# Substitutions in a minibinder against a PfkB domain-containing protein

The target was a carbohydrate kinase PfkB domain-containing protein from Actinomycetota, possibly a single domain of it. Its binding site comprised a largely nonpolar helix face, the N-terminal segment and neighboring strands and loops.

Target sequence: MAVGNLDECEIATGVREPRACAEALIEAGVELAVVKQGPKGVLAVHRDGTTAEVPPVPVEVVNGLGAGDAFGGSLCHGLLAGWELERTMRYANAAGALVASRLACSSAMPTLDEVEDLVARG

Starting minibinder, 63 residues in three helices: SRSLVRSYFRRLAERILRFARRNGLDAYDEFLSTYKGLSRFFGGDDDIELLEEFYEIFKEVAR

Here is the predicted structure of the unmutated complex.
Amino acid sequence: MAVGNLDECEIATGVREPRACAEALIEAGVELAVVKQGPKGVLAVHRDGTTAEVPPVPVEVVNGLGAGDAFGGSLCHGLLAGWELERTMRYANAAGALVASRLACSSAMPTLDEVEDLVARG
Amino acid sequence: SRSLVRSYFRRLAERILRFARRNGLDAYDEFLSTYKGLSRFFGGDDDIELLEEFYEIFKEVAR
């Protein structure tokens, strides 16, 4: 599984267009490619052809520190829980947005309840 | 699936190590910071076993 923003994906693949980048990662042997597009949301492409495209969470970004860990941790949670791809991506995107916007407690990662509440609104 | 999560952990461990080495930082400190951030989303017994595997994967990559 490869997870990265457009800049990281461009470095890895030589292309910047999100679907082309995800497809290049799949062709290189990646099973699941996850491209974080910032204001355009998140694109996920699985080797089996399943795709998910989730919109950005409408929050004011204050500080991106720790947002990647929240995204990654919640992504792993959804995959281990056996959720479908779109649900997993919405959950992970919401977790990253909560940390980036400081909607969670300032010194702590968001709780699962806080993430689920944001997913329900979005 | 568990295999996707292990693959993510390996790529993440490699990223952490490269970042720490490039910036003159302690690789274990950077790993621990990331580990703590991820662990908040791991609550079941099976999830905890995979999180422990992340530490073993990091040690392997850092050799």

Binder helix 1 lay against target Met1 to Val3, Cys76, Leu79 and Leu80, while helix 2 covered target Asp69, Gly73 and Met109. All structures and outcomes were computed, and none was measured experimentally. Each mutant was made from the running best, initially the starting design.

## Arg2Ile

Binder Arg2, in helix 1, only grazed target Leu80. According to the structural model, Arg2Ile greatly decreased binding. The mutant had no reliable placement on the target, an effect that so marginal a contact did not explain.

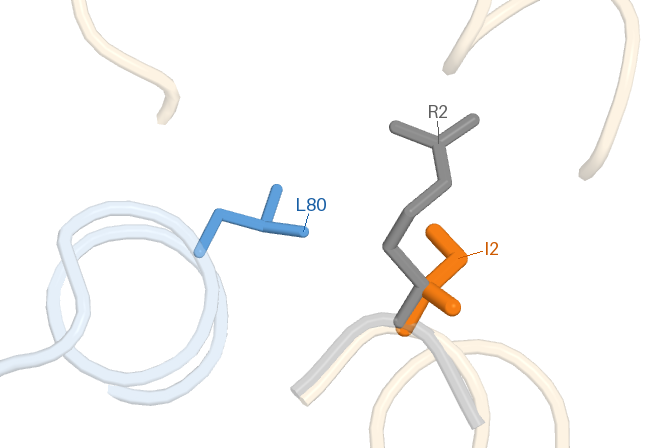
Arg2Ile near target Leu80, with the old side chain in gray, the new one in orange and the target in blue. Throughout, dashed lines are the polar contacts of just the one model drawn; only those that persist from model to model count as bonds in the text.

## Val5Ala

Binder Val5, in helix 1, rested against target Cys76, Leu79 and Leu80. Relative to the running best, Val5Ala made the predicted interaction much weaker. No dependable bound arrangement emerged, possibly because alanine was too small to cover this hydrophobic patch.

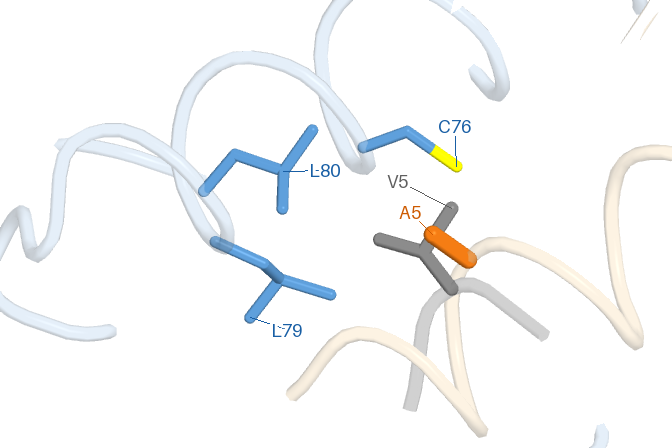
Val5Ala with target Cys76, Leu79 and Leu80.

## Gly37Met

Binder Gly37, in helix 2, made scant contact with target Asp69 and Met109. In the prediction, Gly37Met seemed to hurt binding. Methionine lay against both residues, while binder Leu38 lost contact with target Gly72. A nonpolar side chain may have been a poor partner for the Asp69 carboxylate.

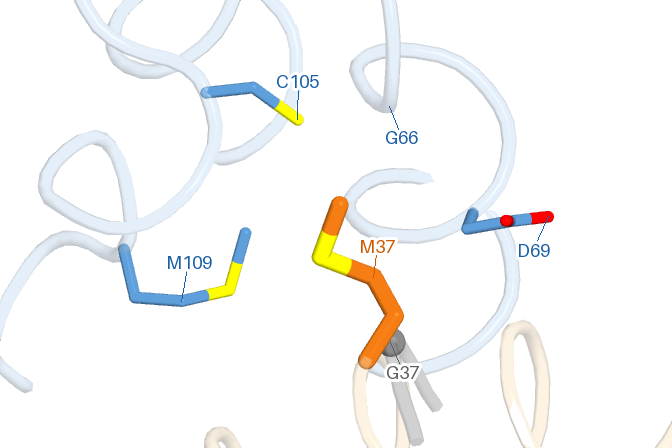
Gly37Met with target Gly66, Asp69, Cys105 and Met109.

## Arg15Gln and Phe41Val

Binder Arg15, in helix 1, hydrogen-bonded to the backbone of target Val3. Binder Phe41, in helix 2, contacted target Ala70, Gly73, Ser74, Ala95 and Pro110, and its backbone hydrogen-bonded to His77. Taken together, the substitutions appeared to strongly disfavor modelled binding. The binder's position became uncertain. Removing the well-surrounded ring was a plausible cause, but the two effects were not separated.

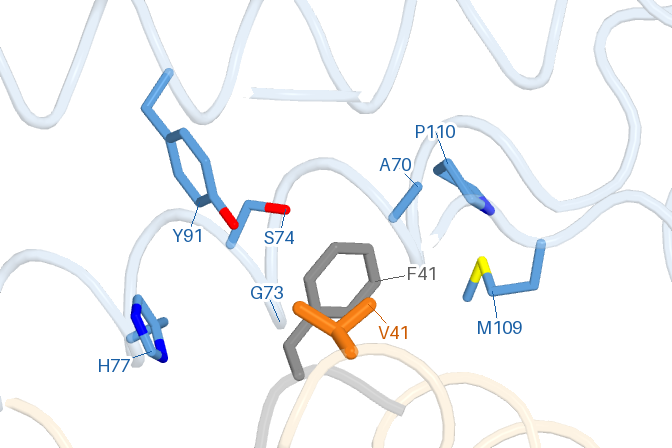
Phe41Val with target residues including Ala70, Gly73, Ser74 and Pro110.

## Ser7Tyr

Binder Ser7, in helix 1, hydrogen-bonded to the backbone of target Met1. Ser7Tyr was predicted to be highly unfavorable for binding. The complex could not be modelled with confidence, perhaps because a bulky, rigid ring fitted poorly beside the target's N-terminus.

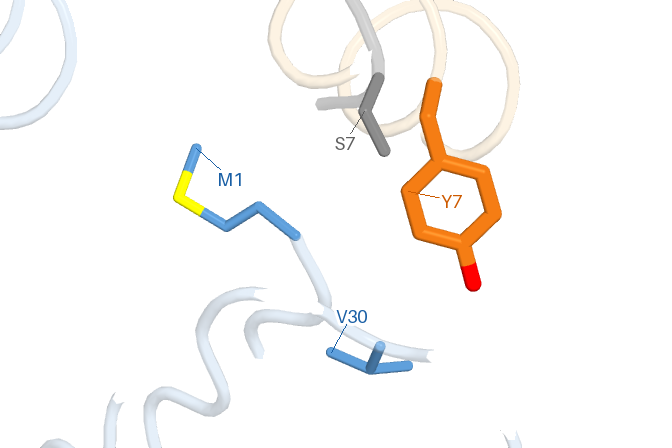
Ser7Tyr, superimposed on the earlier design's pose, with target Met1 and Val30.

## Ser7Asp and Arg15Trp

Binder Ser7 and Arg15 tied helix 1 to the target backbone at Met1 and Val3, respectively. With both substitutions, the computed interface was likely worse than that of the running best. Asp7 kept the hydrogen bond to Met1, whereas Trp15 found no lasting partner. This pointed to position 15, although neither substitution was tested alone.

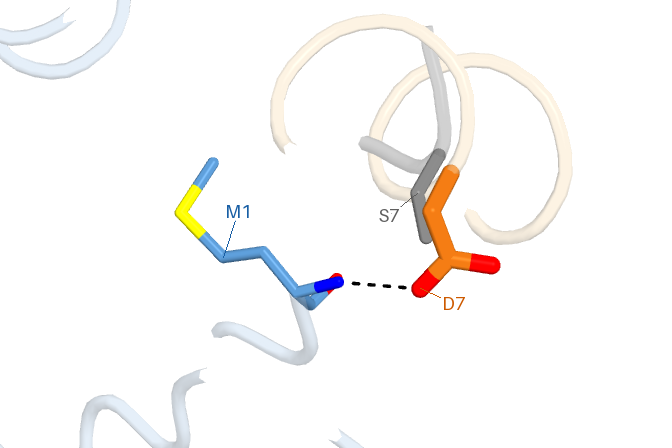
Ser7Asp with target Met1.

## Val5Ile and Asp47Ile

Binder Val5 sat on target Cys76, Leu79 and Leu80, and binder Asp47, in helix 3, brushed target His77 and Leu80. According to the structural model, the pair decreased binding. No trustworthy pose was obtained. Crowding at position 5 or loss of charge at position 47 could have contributed.

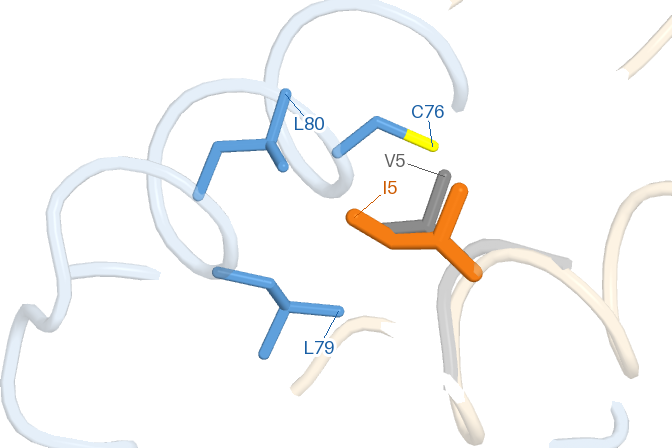
Val5Ile with target Cys76, Leu79 and Leu80.

## Tyr8Leu and Leu50Val

Binder Tyr8, in helix 1, spanned target Met1, Val3, Gly72 and Cys76, while binder Leu50, in helix 3, met target Leu80. Relative to the running best, the substitutions made the predicted interaction far weaker. The binding mode was unresolved. Both side chains became shorter, and either may have left hydrophobic surface uncovered.

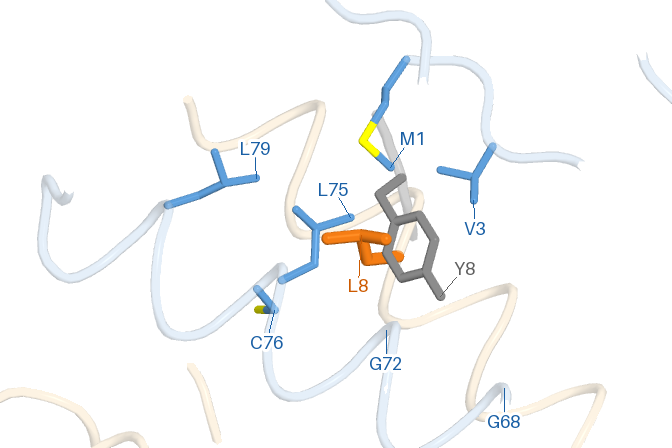
Tyr8Leu with target residues including Met1, Val3, Gly72 and Cys76.

## Phe42Glu

Binder Phe42, in the loop after helix 2, lay against target Cys76 and Leu80. Phe42Glu seemed to hurt modelled binding severely. The binder was no longer placed reliably, consistent with the cost of pressing a carboxylate against nonpolar residues.

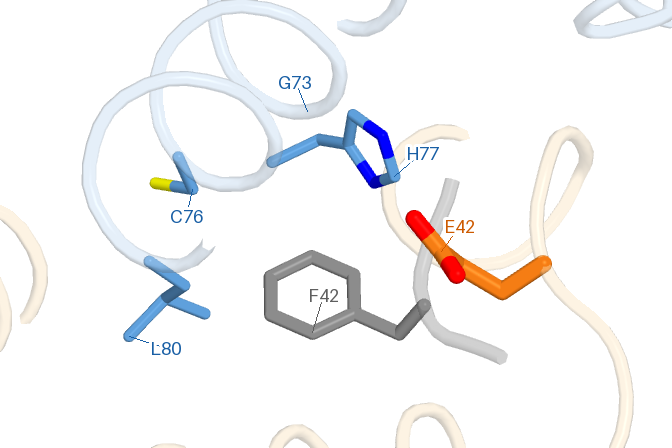
Phe42Glu, superimposed on the earlier design's pose, with target Gly73, Cys76, His77 and Leu80.

## Gly37Arg

Binder Gly37 offered no side chain to nearby target Asp69 and Met109. Taken on its own, Gly37Arg appeared to favor predicted binding, and the mutant became the running best. Arginine contacted target Gly66, Asp69 and Met109 and formed a salt bridge with Asp69. Binder Leu38 lost target Gly72, just as with methionine, so charge pairing probably distinguished the two outcomes.

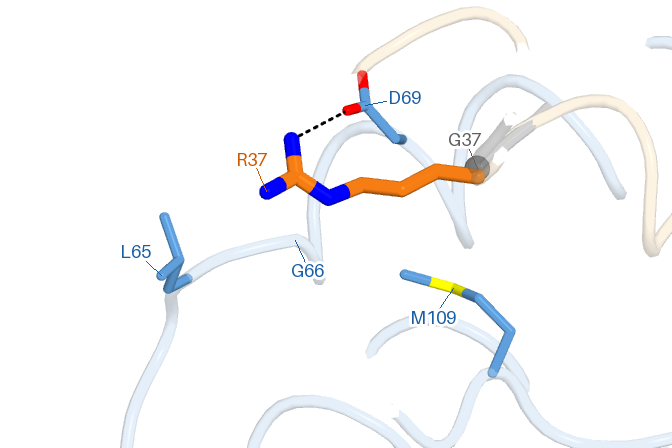
Gly37Arg with target Leu65, Gly66, Asp69 and Met109.

## Arg63Asn

Arg63, the binder's C-terminal residue, had no persistent contact with the target. Arg63Asn was predicted to be neutral for binding and was not kept. Asparagine also lay outside the interface, which presumably explained the tolerance.

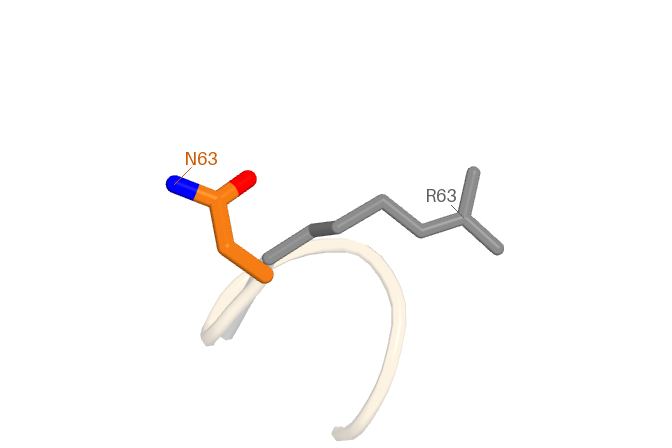
Arg63Asn, with no target residue close enough to be drawn.

## Leu17Ile

Binder Leu17, in helix 1, did not steadily engage the target. The computed interface of Leu17Ile was likely on a par with that of the running best, and leucine stayed. Isoleucine added no contact and probably served as a similar hydrophobic residue within the binder.

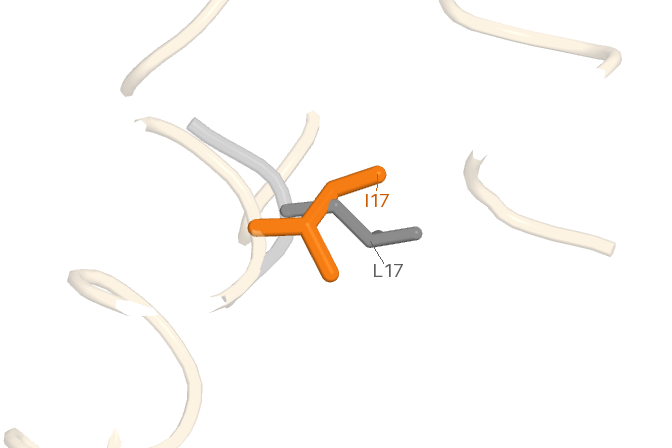
Leu17Ile, with no target residue within drawing distance.

## Phe41Leu

In the running best, binder Phe41 nestled among target Ala70, Gly73, Ser74, Pro110 and Leu112, its backbone hydrogen-bonded to His77. According to the structural model, Phe41Leu decreased binding. Leucine touched Ala70, Gly73, Met109 and Pro110 but lost Ser74, Leu112 and the hydrogen bond. Elsewhere, binder Val5 gained target Leu79, and binder Phe42 and Asp47 gained target His77, while binder Arg11, Arg15 and Arg37 each lost an interaction. The smaller side chain may have filled the pocket less well and let the binder shift.

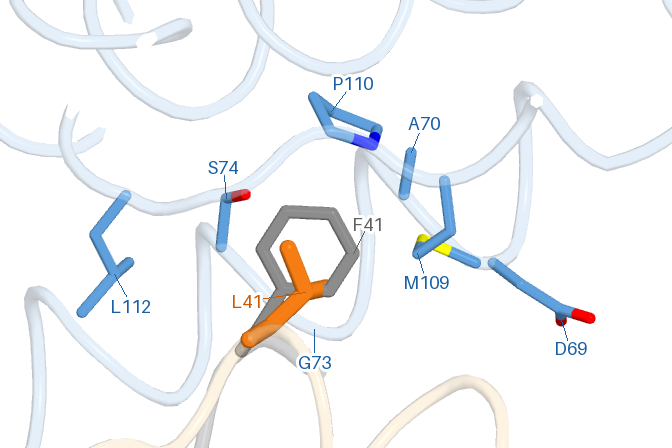
Phe41Leu with target residues including Ala70, Gly73, Ser74, Pro110 and Leu112.

## Leu4Phe and Arg15Gln

In helix 1, binder Leu4 fitted against target Glu31, Leu32 and Leu79, and binder Arg15 hydrogen-bonded to the backbone of target Val3. Relative to the running best, the pair made the predicted interaction much weaker. No well-defined complex resulted. Phenylalanine may have been too large, but every mutant lacking Arg15 fared worse, so the cause remained ambiguous.

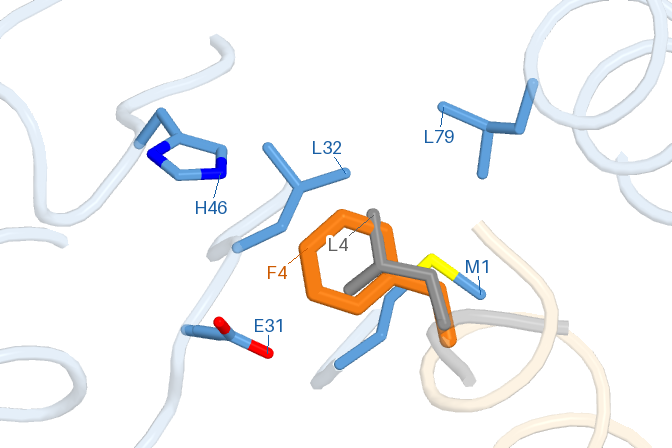
Leu4Phe with target residues including Glu31, Leu32 and Leu79.

## Ser7Glu

Binder Ser7 still hydrogen-bonded to the backbone of target Met1. Ser7Glu seemed binding-neutral in the model and was not adopted. Glutamate preserved the bond and also leaned on Met1, suggesting that a flexible polar chain could fit where tyrosine had not.

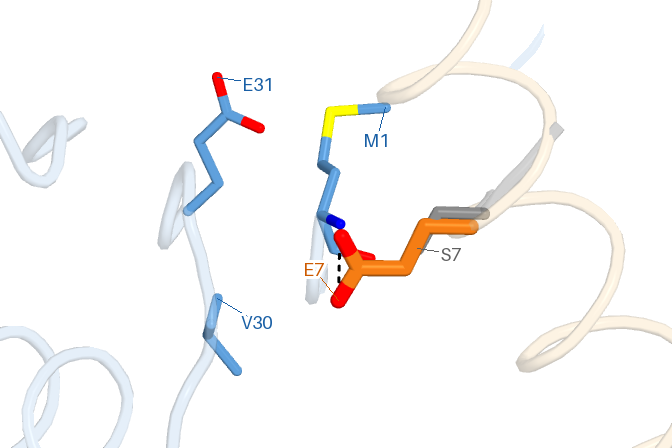
Ser7Glu with target Met1, Val30 and Glu31.

## Thr34Asn

Binder Thr34, in helix 2, only just reached target Asp69. Taken on its own, Thr34Asn appeared to strongly disfavor predicted binding. The mutant's pose was unreliable, and the faint original contact did not account for so large an effect.

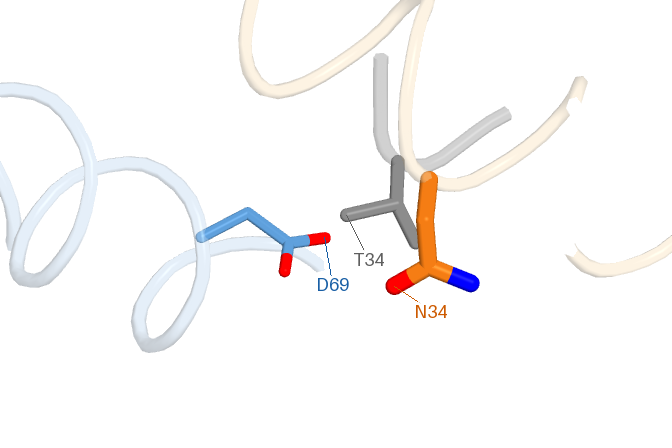
Thr34Asn with target Asp69.

## Arg40Pro and Gly44Asn

Binder Arg40, near the end of helix 2, rested on target Met109, while Gly44, in the following loop, had no stable target contact. The pair was predicted to be favorable for binding, and both substitutions joined Gly37Arg in the running best. Pro40 still met Met109, and Asn44 did not engage the target, so the contacts offered no explanation. Either residue might have altered the turn out of helix 2.

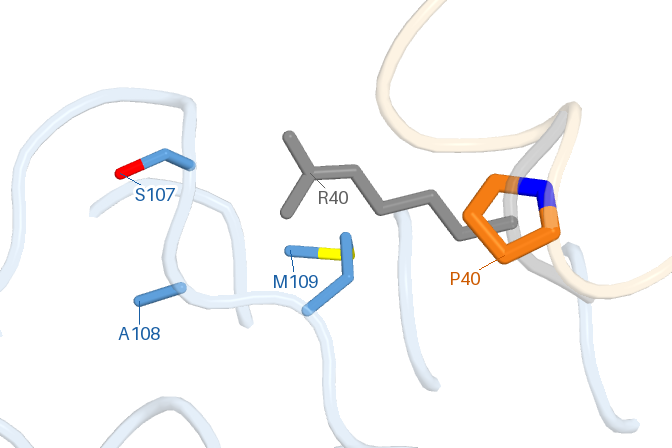
Arg40Pro with target Ser107, Ala108 and Met109.

## Gly43Gln

Binder Gly43, in the same loop, made no sustained contact with the target. The computed interface of Gly43Gln was likely better than that of the running best, and the substitution was carried forward. Glutamine reached target Leu112, probably extending the interface by laying its methylene groups against the leucine.

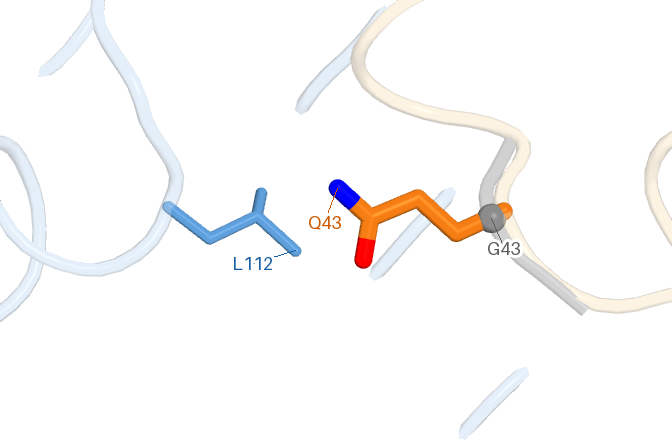
Gly43Gln with target Leu112.

## Thr34Ser

Binder Thr34 remained in marginal contact with target Asp69. According to the structural model, Thr34Ser left binding essentially unaffected, and threonine was retained. Serine hydrogen-bonded to Asp69 without evident benefit. Alongside Thr34Asn, this suggested that a small hydroxyl side chain suited the position better than an amide.

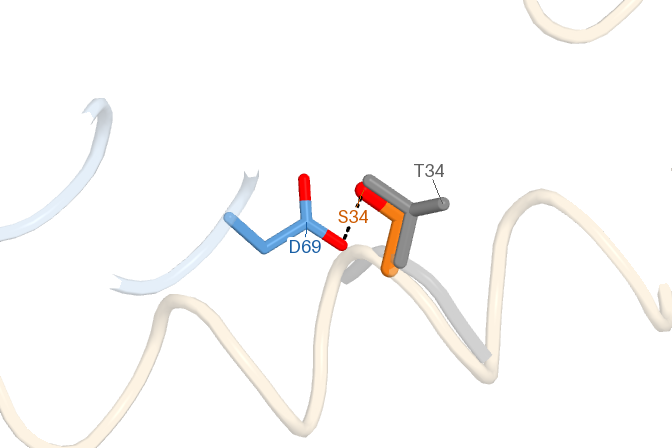
Thr34Ser with target Asp69.

## Final design and target preferences

The best design overall carried Gly37Arg, Arg40Pro, Gly43Gln and Gly44Asn. It was predicted to bind far better than the starting design, with a confidently modelled interface.

Final sequence: SRSLVRSYFRRLAERILRFARRNGLDAYDEFLSTYKRLSPFFQNDDDIELLEEFYEIFKEVAR

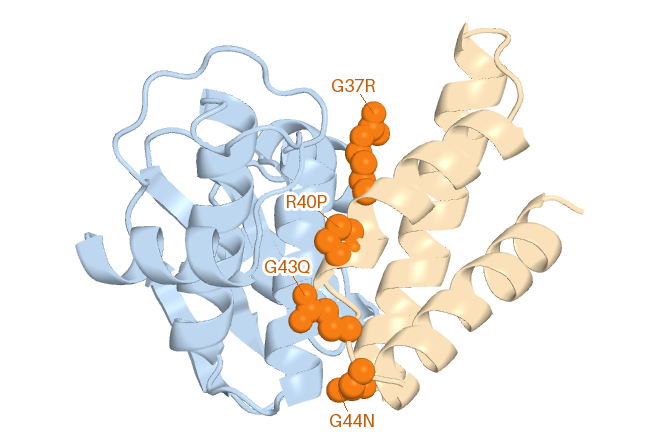
The final complex, with the target in pale blue, the binder in pale orange and side chains that differ from the start as orange spheres.

The predictions favored a hydrophobic center. Binder Val5 and Phe42 covered target Cys76 and Leu80, and aromatic Phe41 filled the space around target Gly73 and Pro110. Binder Leu4, Tyr8 and Leu50 completed this surface, although they were changed only in double mutants.

At the rim, the predictions favored arginine at binder position 37 opposite target Asp69, glutamine at 43 beside target Leu112, and Pro40 together with Asn44. Serine or glutamate suited position 7, and threonine or serine suited position 34. Binder Arg15, which in the final model bonded to the backbone of target Val3 and formed a salt bridge with target Glu8, appeared worth keeping, though it was never changed alone.

The predictions argued against shrinking binder positions 5 or 41, or placing a negative charge at 42, a bulky ring at 7, methionine at 37, asparagine at 34 or isoleucine at 2.